Student: The target is large ribosomal subunit protein eL38 from Panagrolaimus.

Target sequence: MCKSRISNMPREVKEVKEFLILSRRKDAKYVTVKQNPDNVKFKLRCSKCLHTLVLKDKEKAGKFQSSLPKTLSIRYLK

Starting nanobody: QVQLQESGGGTVQPGGSLKLSCSAAPELTSPNIVMGWFRQAPGQEREFVAGIDNLFGDTYYADSVKGRFTISRDNAMNAVYLQMNSVKAEDTAVYYCAAGDLLADYRDPAGVAYWGQGTQVTVSS

Tutor: All the structures and binding outcomes we discuss are computed, not measured.

Student: With each chain numbered sequentially, what does the nanobody edit F56L do?

Tutor: Phe56, in CDR2, rests against the target's Lys60. With leucine there, predicted affinity decreases sharply, and the variant has no reliable placement on the target. Leucine is still hydrophobic, so the size or flat face of the ring probably matters. The starting design remains our template, the best design so far, on which each new variant is built.

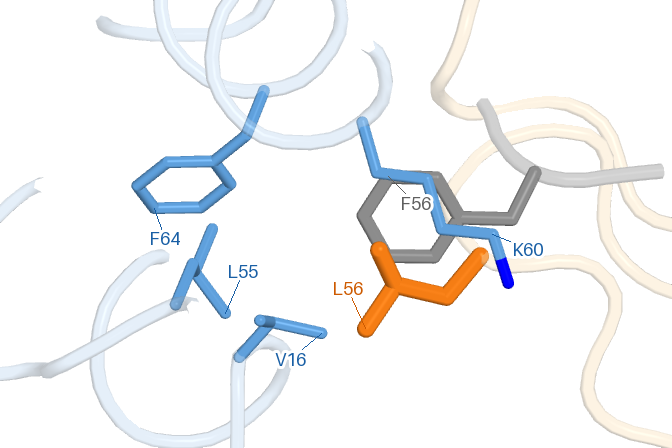
F56L near target Val16, Lys60 and Phe64, with the old side chain gray, the new one orange and target residues blue. Each close-up shows one of several predicted models, with close polar atoms joined by dashes; the text goes by what most predictions agree on, which may be fewer bonds.

Student: What about D53E with G100L?

Tutor: Neither Asp53 in CDR2 nor Gly100 in CDR3 has a lasting contact with the target. The variant comes out ahead in the prediction and becomes the template. Glu53 forms a salt bridge with target Lys17, while Leu100 finds no consistent partner. Glutamate's extra methylene may make the lysine easier to reach, though the two edits share the credit.

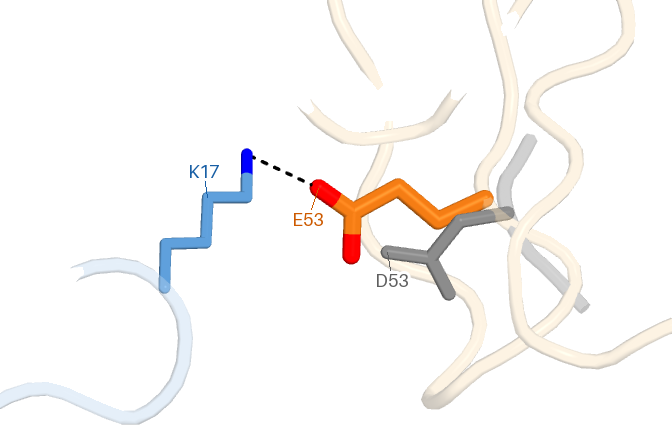
D53E beside target Lys17.

Student: How does V34T fare?

Tutor: Val34 is in CDR1 and does not regularly touch the target. Predicted affinity increases, so Thr34 joins the template. Threonine makes no stable contact either, which leaves the gain unexplained. A similarly shaped but more polar side chain might influence how the loop sits.

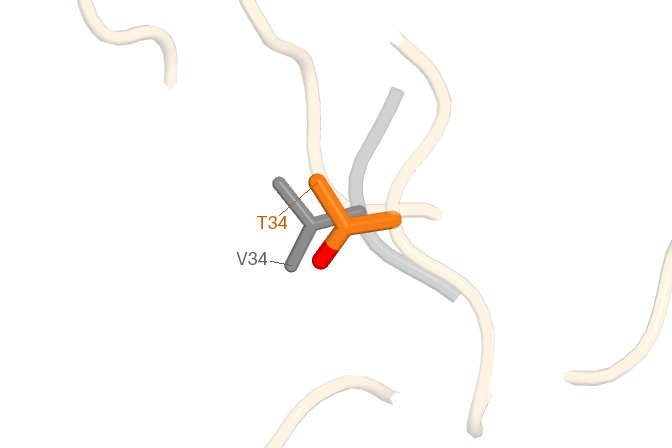
V34T, with no target residue near enough to draw.

Student: And M35I, D58N and A110S together?

Tutor: Met35 in CDR1, Asp58 in CDR2 and Ala110 in CDR3 all lack persistent target contacts. This variant falls far behind in the prediction and is dropped. The replacements also lack such contacts, so the interface offers no direct explanation. Altered packing within the nanobody, or the loss of a negative charge against a basic target, could contribute.

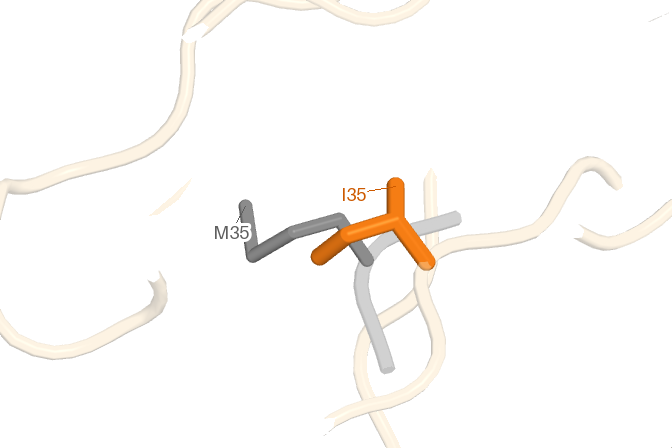
M35I, with no target residue within drawing range.

Student: What happens with P31Y, N32Y and L55D?

Tutor: In CDR1, Pro31 lies against target Ser66 and Ser67. Asn32 also touches Ser67, and hydrogen-bonds to its backbone and to target Arg24. In CDR2, Leu55 leans on target Lys63 and Phe64. Predicted affinity decreases greatly, so the template stays. No dependable bound arrangement emerges. Two tyrosines may crowd a site that fits smaller residues, and aspartate puts a charge against an aromatic ring, but these effects cannot be separated.

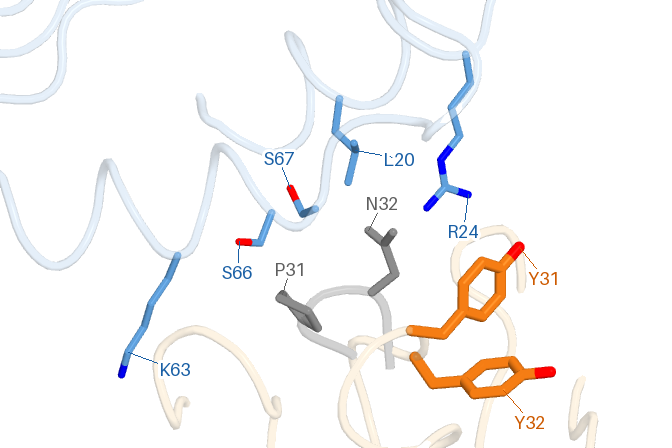
P31Y and N32Y overlaid on the template's pose, near target Arg24, Ser66 and Ser67.

Student: Suppose the edits are E53D, L102G and L103A?

Tutor: Glu53 pairs with target Lys17, which Leu102 in CDR3 also touches. Its neighbor Leu103 nestles among Lys17, Leu20, Ile21 and Arg24 on a target helix. The variant comes out far behind in the prediction and is set aside. Its position on the target is uncertain. Glycine and alanine probably leave too little hydrophobic surface to cover the helix, and the shorter acid may add to the loss.

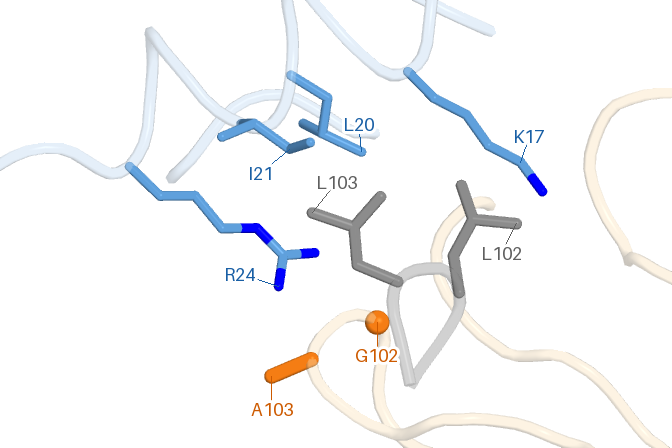
L103A and L102G placed on the template's pose, with target Lys17, Leu20, Ile21 and Arg24.

Student: What do E53Y, F56N and Y60D give?

Tutor: All three are in CDR2. Glu53 has its salt bridge to target Lys17, Tyr60 only grazes that lysine, and Phe56 now contacts target Val16 as well as Lys60. There is a large decrease in predicted affinity, and the template is kept. The complex is too uncertain to show new contacts. Giving up both a charge pair and the ring at position 56 is a plausible cause.

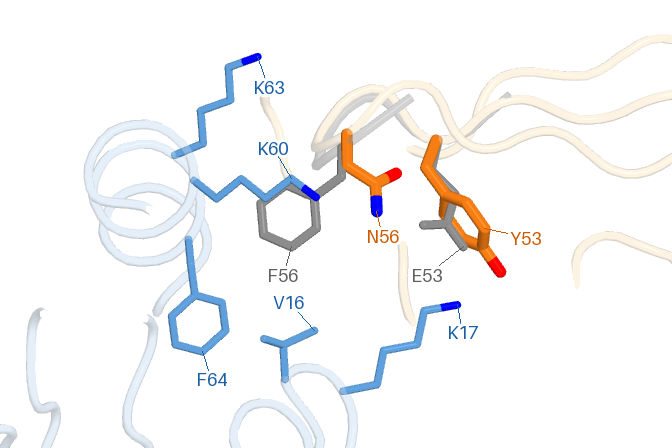
F56N and E53Y superimposed on the template's pose, near target Val16, Lys17 and Lys60.

Student: How about N32T with D101Y?

Tutor: Asn32 hydrogen-bonds to target Arg24 and the Ser67 backbone, while Asp101 in CDR3 forms a salt bridge with the same arginine. The pair lands far behind in the prediction, so neither edit is retained. No convincing binding mode appears. Tyrosine cannot supply aspartate's charge, and threonine lacks asparagine's amide, so the arginine may lose both polar partners.

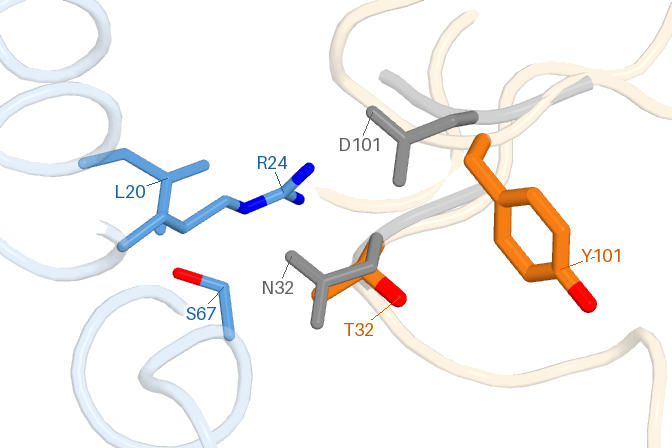
N32T and D101Y laid over the template's pose, with target Leu20, Arg24 and Ser67.

Student: And L55Q with F56D?

Tutor: Leu55 covers target Lys63 and Phe64, and Phe56 covers target Val16 and Lys60. Predicted affinity decreases steeply, leaving the template as it is. The variant cannot be placed with confidence. An acid near lysines may sound attractive, but lysine also has a long hydrocarbon stem. Together with valine and phenylalanine, those stems seem to make a patch that prefers nonpolar partners.

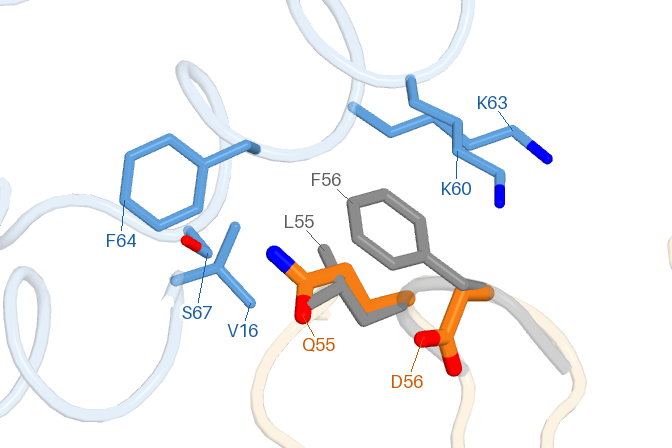
L55Q and F56D overlaid on the template's pose, near target Val16, Lys60, Lys63 and Phe64.

Student: What does G111R do?

Tutor: Gly111, in CDR3, has no regular partner on the target. Predicted affinity is essentially unchanged, and the template keeps glycine. Arginine gains no lasting contact, which suggests there is room for it but little for it to do.

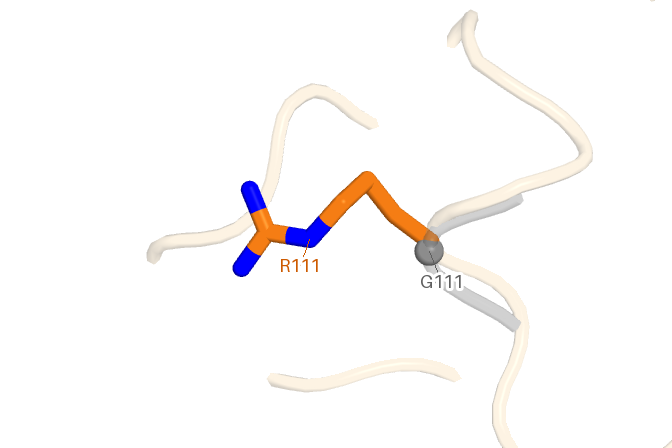
G111R, with no target residue close enough to show.

Student: What about S30D, L102I and G111R?

Tutor: Ser30 in CDR1 and Gly111 do not consistently meet the target, while Leu102 rests on target Lys17. This variant comes out ahead in the prediction, and all three edits enter the template. Ile102 still rests on the lysine, and Asp30 and Arg111 gain no stable contacts. Since G111R alone makes little difference, isoleucine's shape or aspartate's longer-range attraction to a basic target may be responsible, but neither is isolated here.

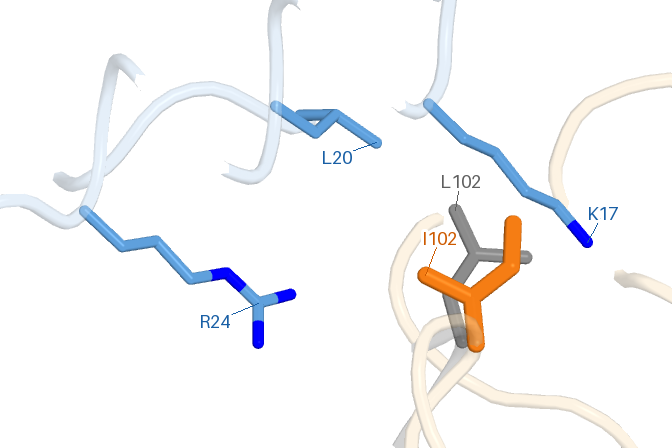
L102I with target Lys17, Leu20 and Arg24.

Student: How do L55R and Y60R fare?

Tutor: Leu55 sits against target Lys63 and Phe64, and now also has a backbone hydrogen bond with Lys63. Tyr60 just brushes target Lys17. The prediction puts this variant far behind, and it is discarded. It has no well-defined bound position. Two added positive charges near target lysines are probably repelled, and leucine's nonpolar fit may be lost too.

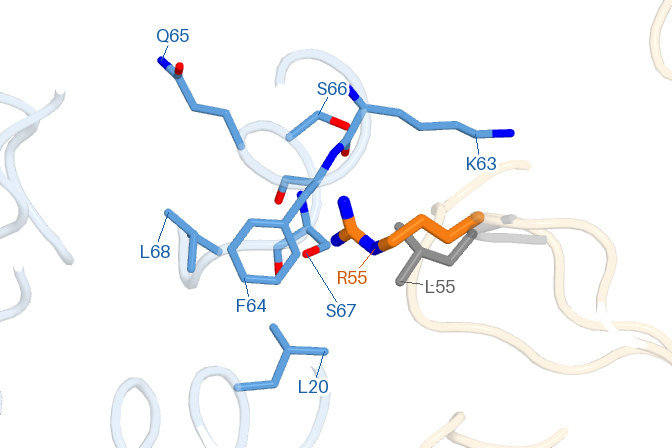
L55R set onto the template's pose, near target Lys63, Phe64 and Ser67.

Student: What follows from P31V, I102P and L103V?

Tutor: Pro31 touches target Ser66 and Ser67, Ile102 touches target Lys17, and Leu103 fits among target Lys17, Leu20, Ile21 and Arg24. Predicted affinity decreases by a wide margin, so the template holds. There is no trustworthy complex to inspect. Proline could distort CDR3, valine may be too short at position 103, and CDR1 may miss the rigidity of Pro31.

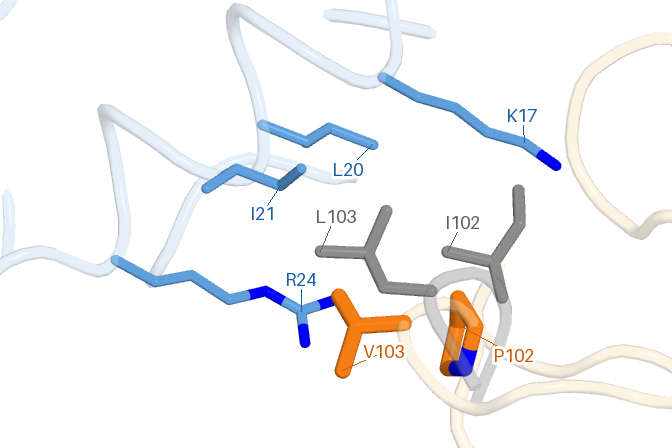
L103V and I102P superimposed on the template's pose, with target Lys17, Leu20, Ile21 and Arg24.

Student: What does F56L do on the present template?

Tutor: Here Phe56 lies against target Val16 and Lys60. The variant comes out behind in the prediction, and phenylalanine stays. Leu56 keeps the Lys60 contact but loses Val16, and the nanobody's Asn54 loses its backbone hydrogen bond with target Lys63. The ring appears to span two target helices and may steady the surrounding loop. The penalty is smaller than on the starting design, but points the same way.

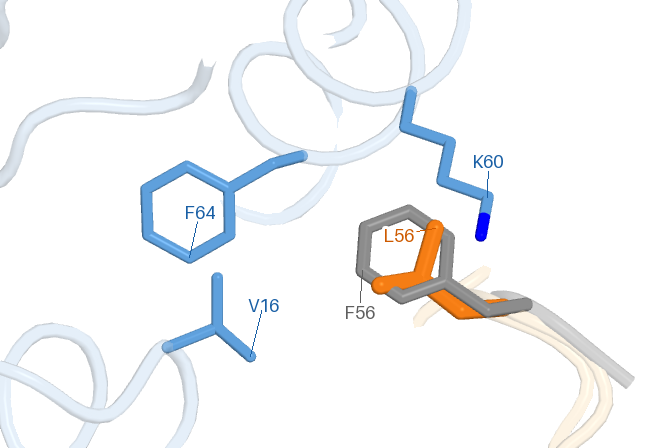
F56L beside target Val16, Lys60 and Phe64.

Student: And E53D, F56L and I102L together?

Tutor: Glu53 and Ile102 both engage target Lys17, by charge and by packing respectively, while Phe56 spans target Val16 and Lys60. Predicted affinity decreases heavily, and none of the edits is kept. Asp53 still forms the salt bridge, so glutamate's length is not essential for it. Leu102 still meets Lys17, but Leu56 loses both of the ring's partners and only skims that lysine. The loss exceeds that of F56L alone, suggesting that Glu53, Ile102 or both help in ways these contacts do not reveal.

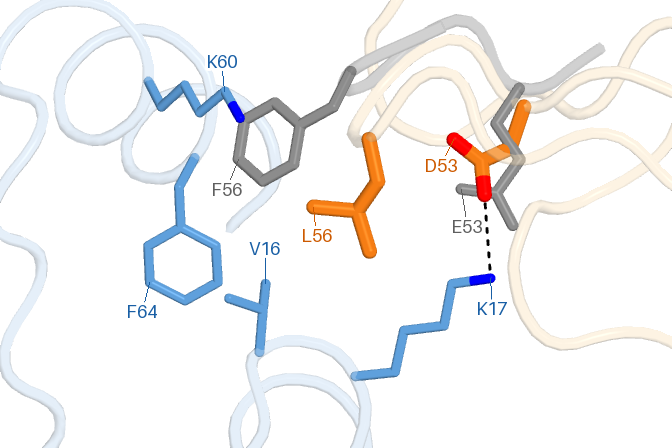
F56L and E53D with target Val16, Lys17, Lys60 and Phe64.

Student: What about L103D?

Tutor: Leu103 is seated among target Lys17, Leu20, Ile21 and Arg24. With aspartate, the variant comes out far behind in the prediction, and the template is unchanged. No reliable binding geometry remains. Despite the two basic neighbors, this spot probably needs a hydrophobic side chain, since burying a charge against leucine and isoleucine is costly.

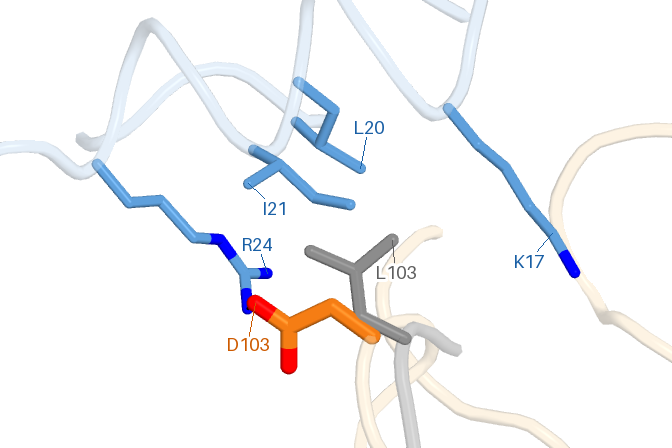
L103D overlaid on the template's pose, with target Lys17, Leu20, Ile21 and Arg24.

Student: Which design is best overall?

Tutor: The template carrying S30D, V34T, D53E, G100L, L102I and G111R. Its predicted affinity is far above that of the starting nanobody, and its interface is modelled with confidence.

Final sequence: QVQLQESGGGTVQPGGSLKLSCSAAPELTDPNITMGWFRQAPGQEREFVAGIENLFGDTYYADSVKGRFTISRDNAMNAVYLQMNSVKAEDTAVYYCAALDILADYRDPARVAYWGQGTQVTVSS

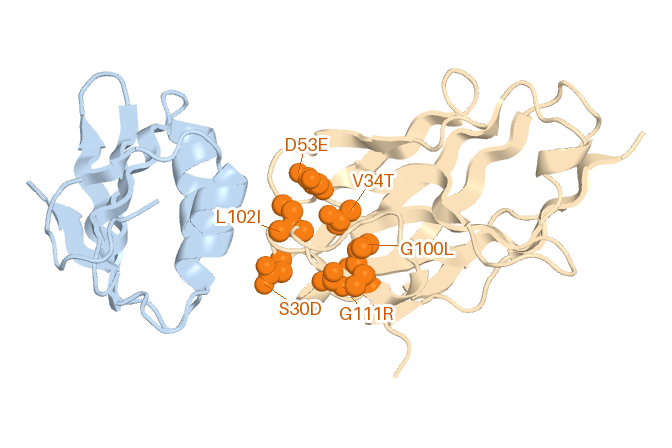
The whole final complex, with the target pale blue, the nanobody pale orange and side chains that differ from the start as orange spheres.

Student: So what does this target want from a binder?

Tutor: The predictions favor nonpolar packing on two target helices, with acids placed to meet Lys17 and Arg24. Single edits give the clearest support to two nanobody residues: aromatic Phe56 against target Val16 and Lys60, and hydrophobic Leu103 among target Lys17, Leu20, Ile21 and Arg24.

The other contacts are supported by combined edits. These favor Leu55 against target Lys63 and Phe64, Ile102 and Glu53 at target Lys17, and Asp101 and Asn32 at target Arg24. Compact Pro31 lies beside target Ser66 and Ser67. Positions without steady contacts can matter too, as Thr34 shows.

The predictions disfavor shrinking the hydrophobic side chains or making them polar, even with acids next to the target's basic residues. Variants that put tyrosines at positions 31 and 32, arginines at 55 and 60, or glycine or proline at 102 also fare poorly, although none of those edits is judged alone.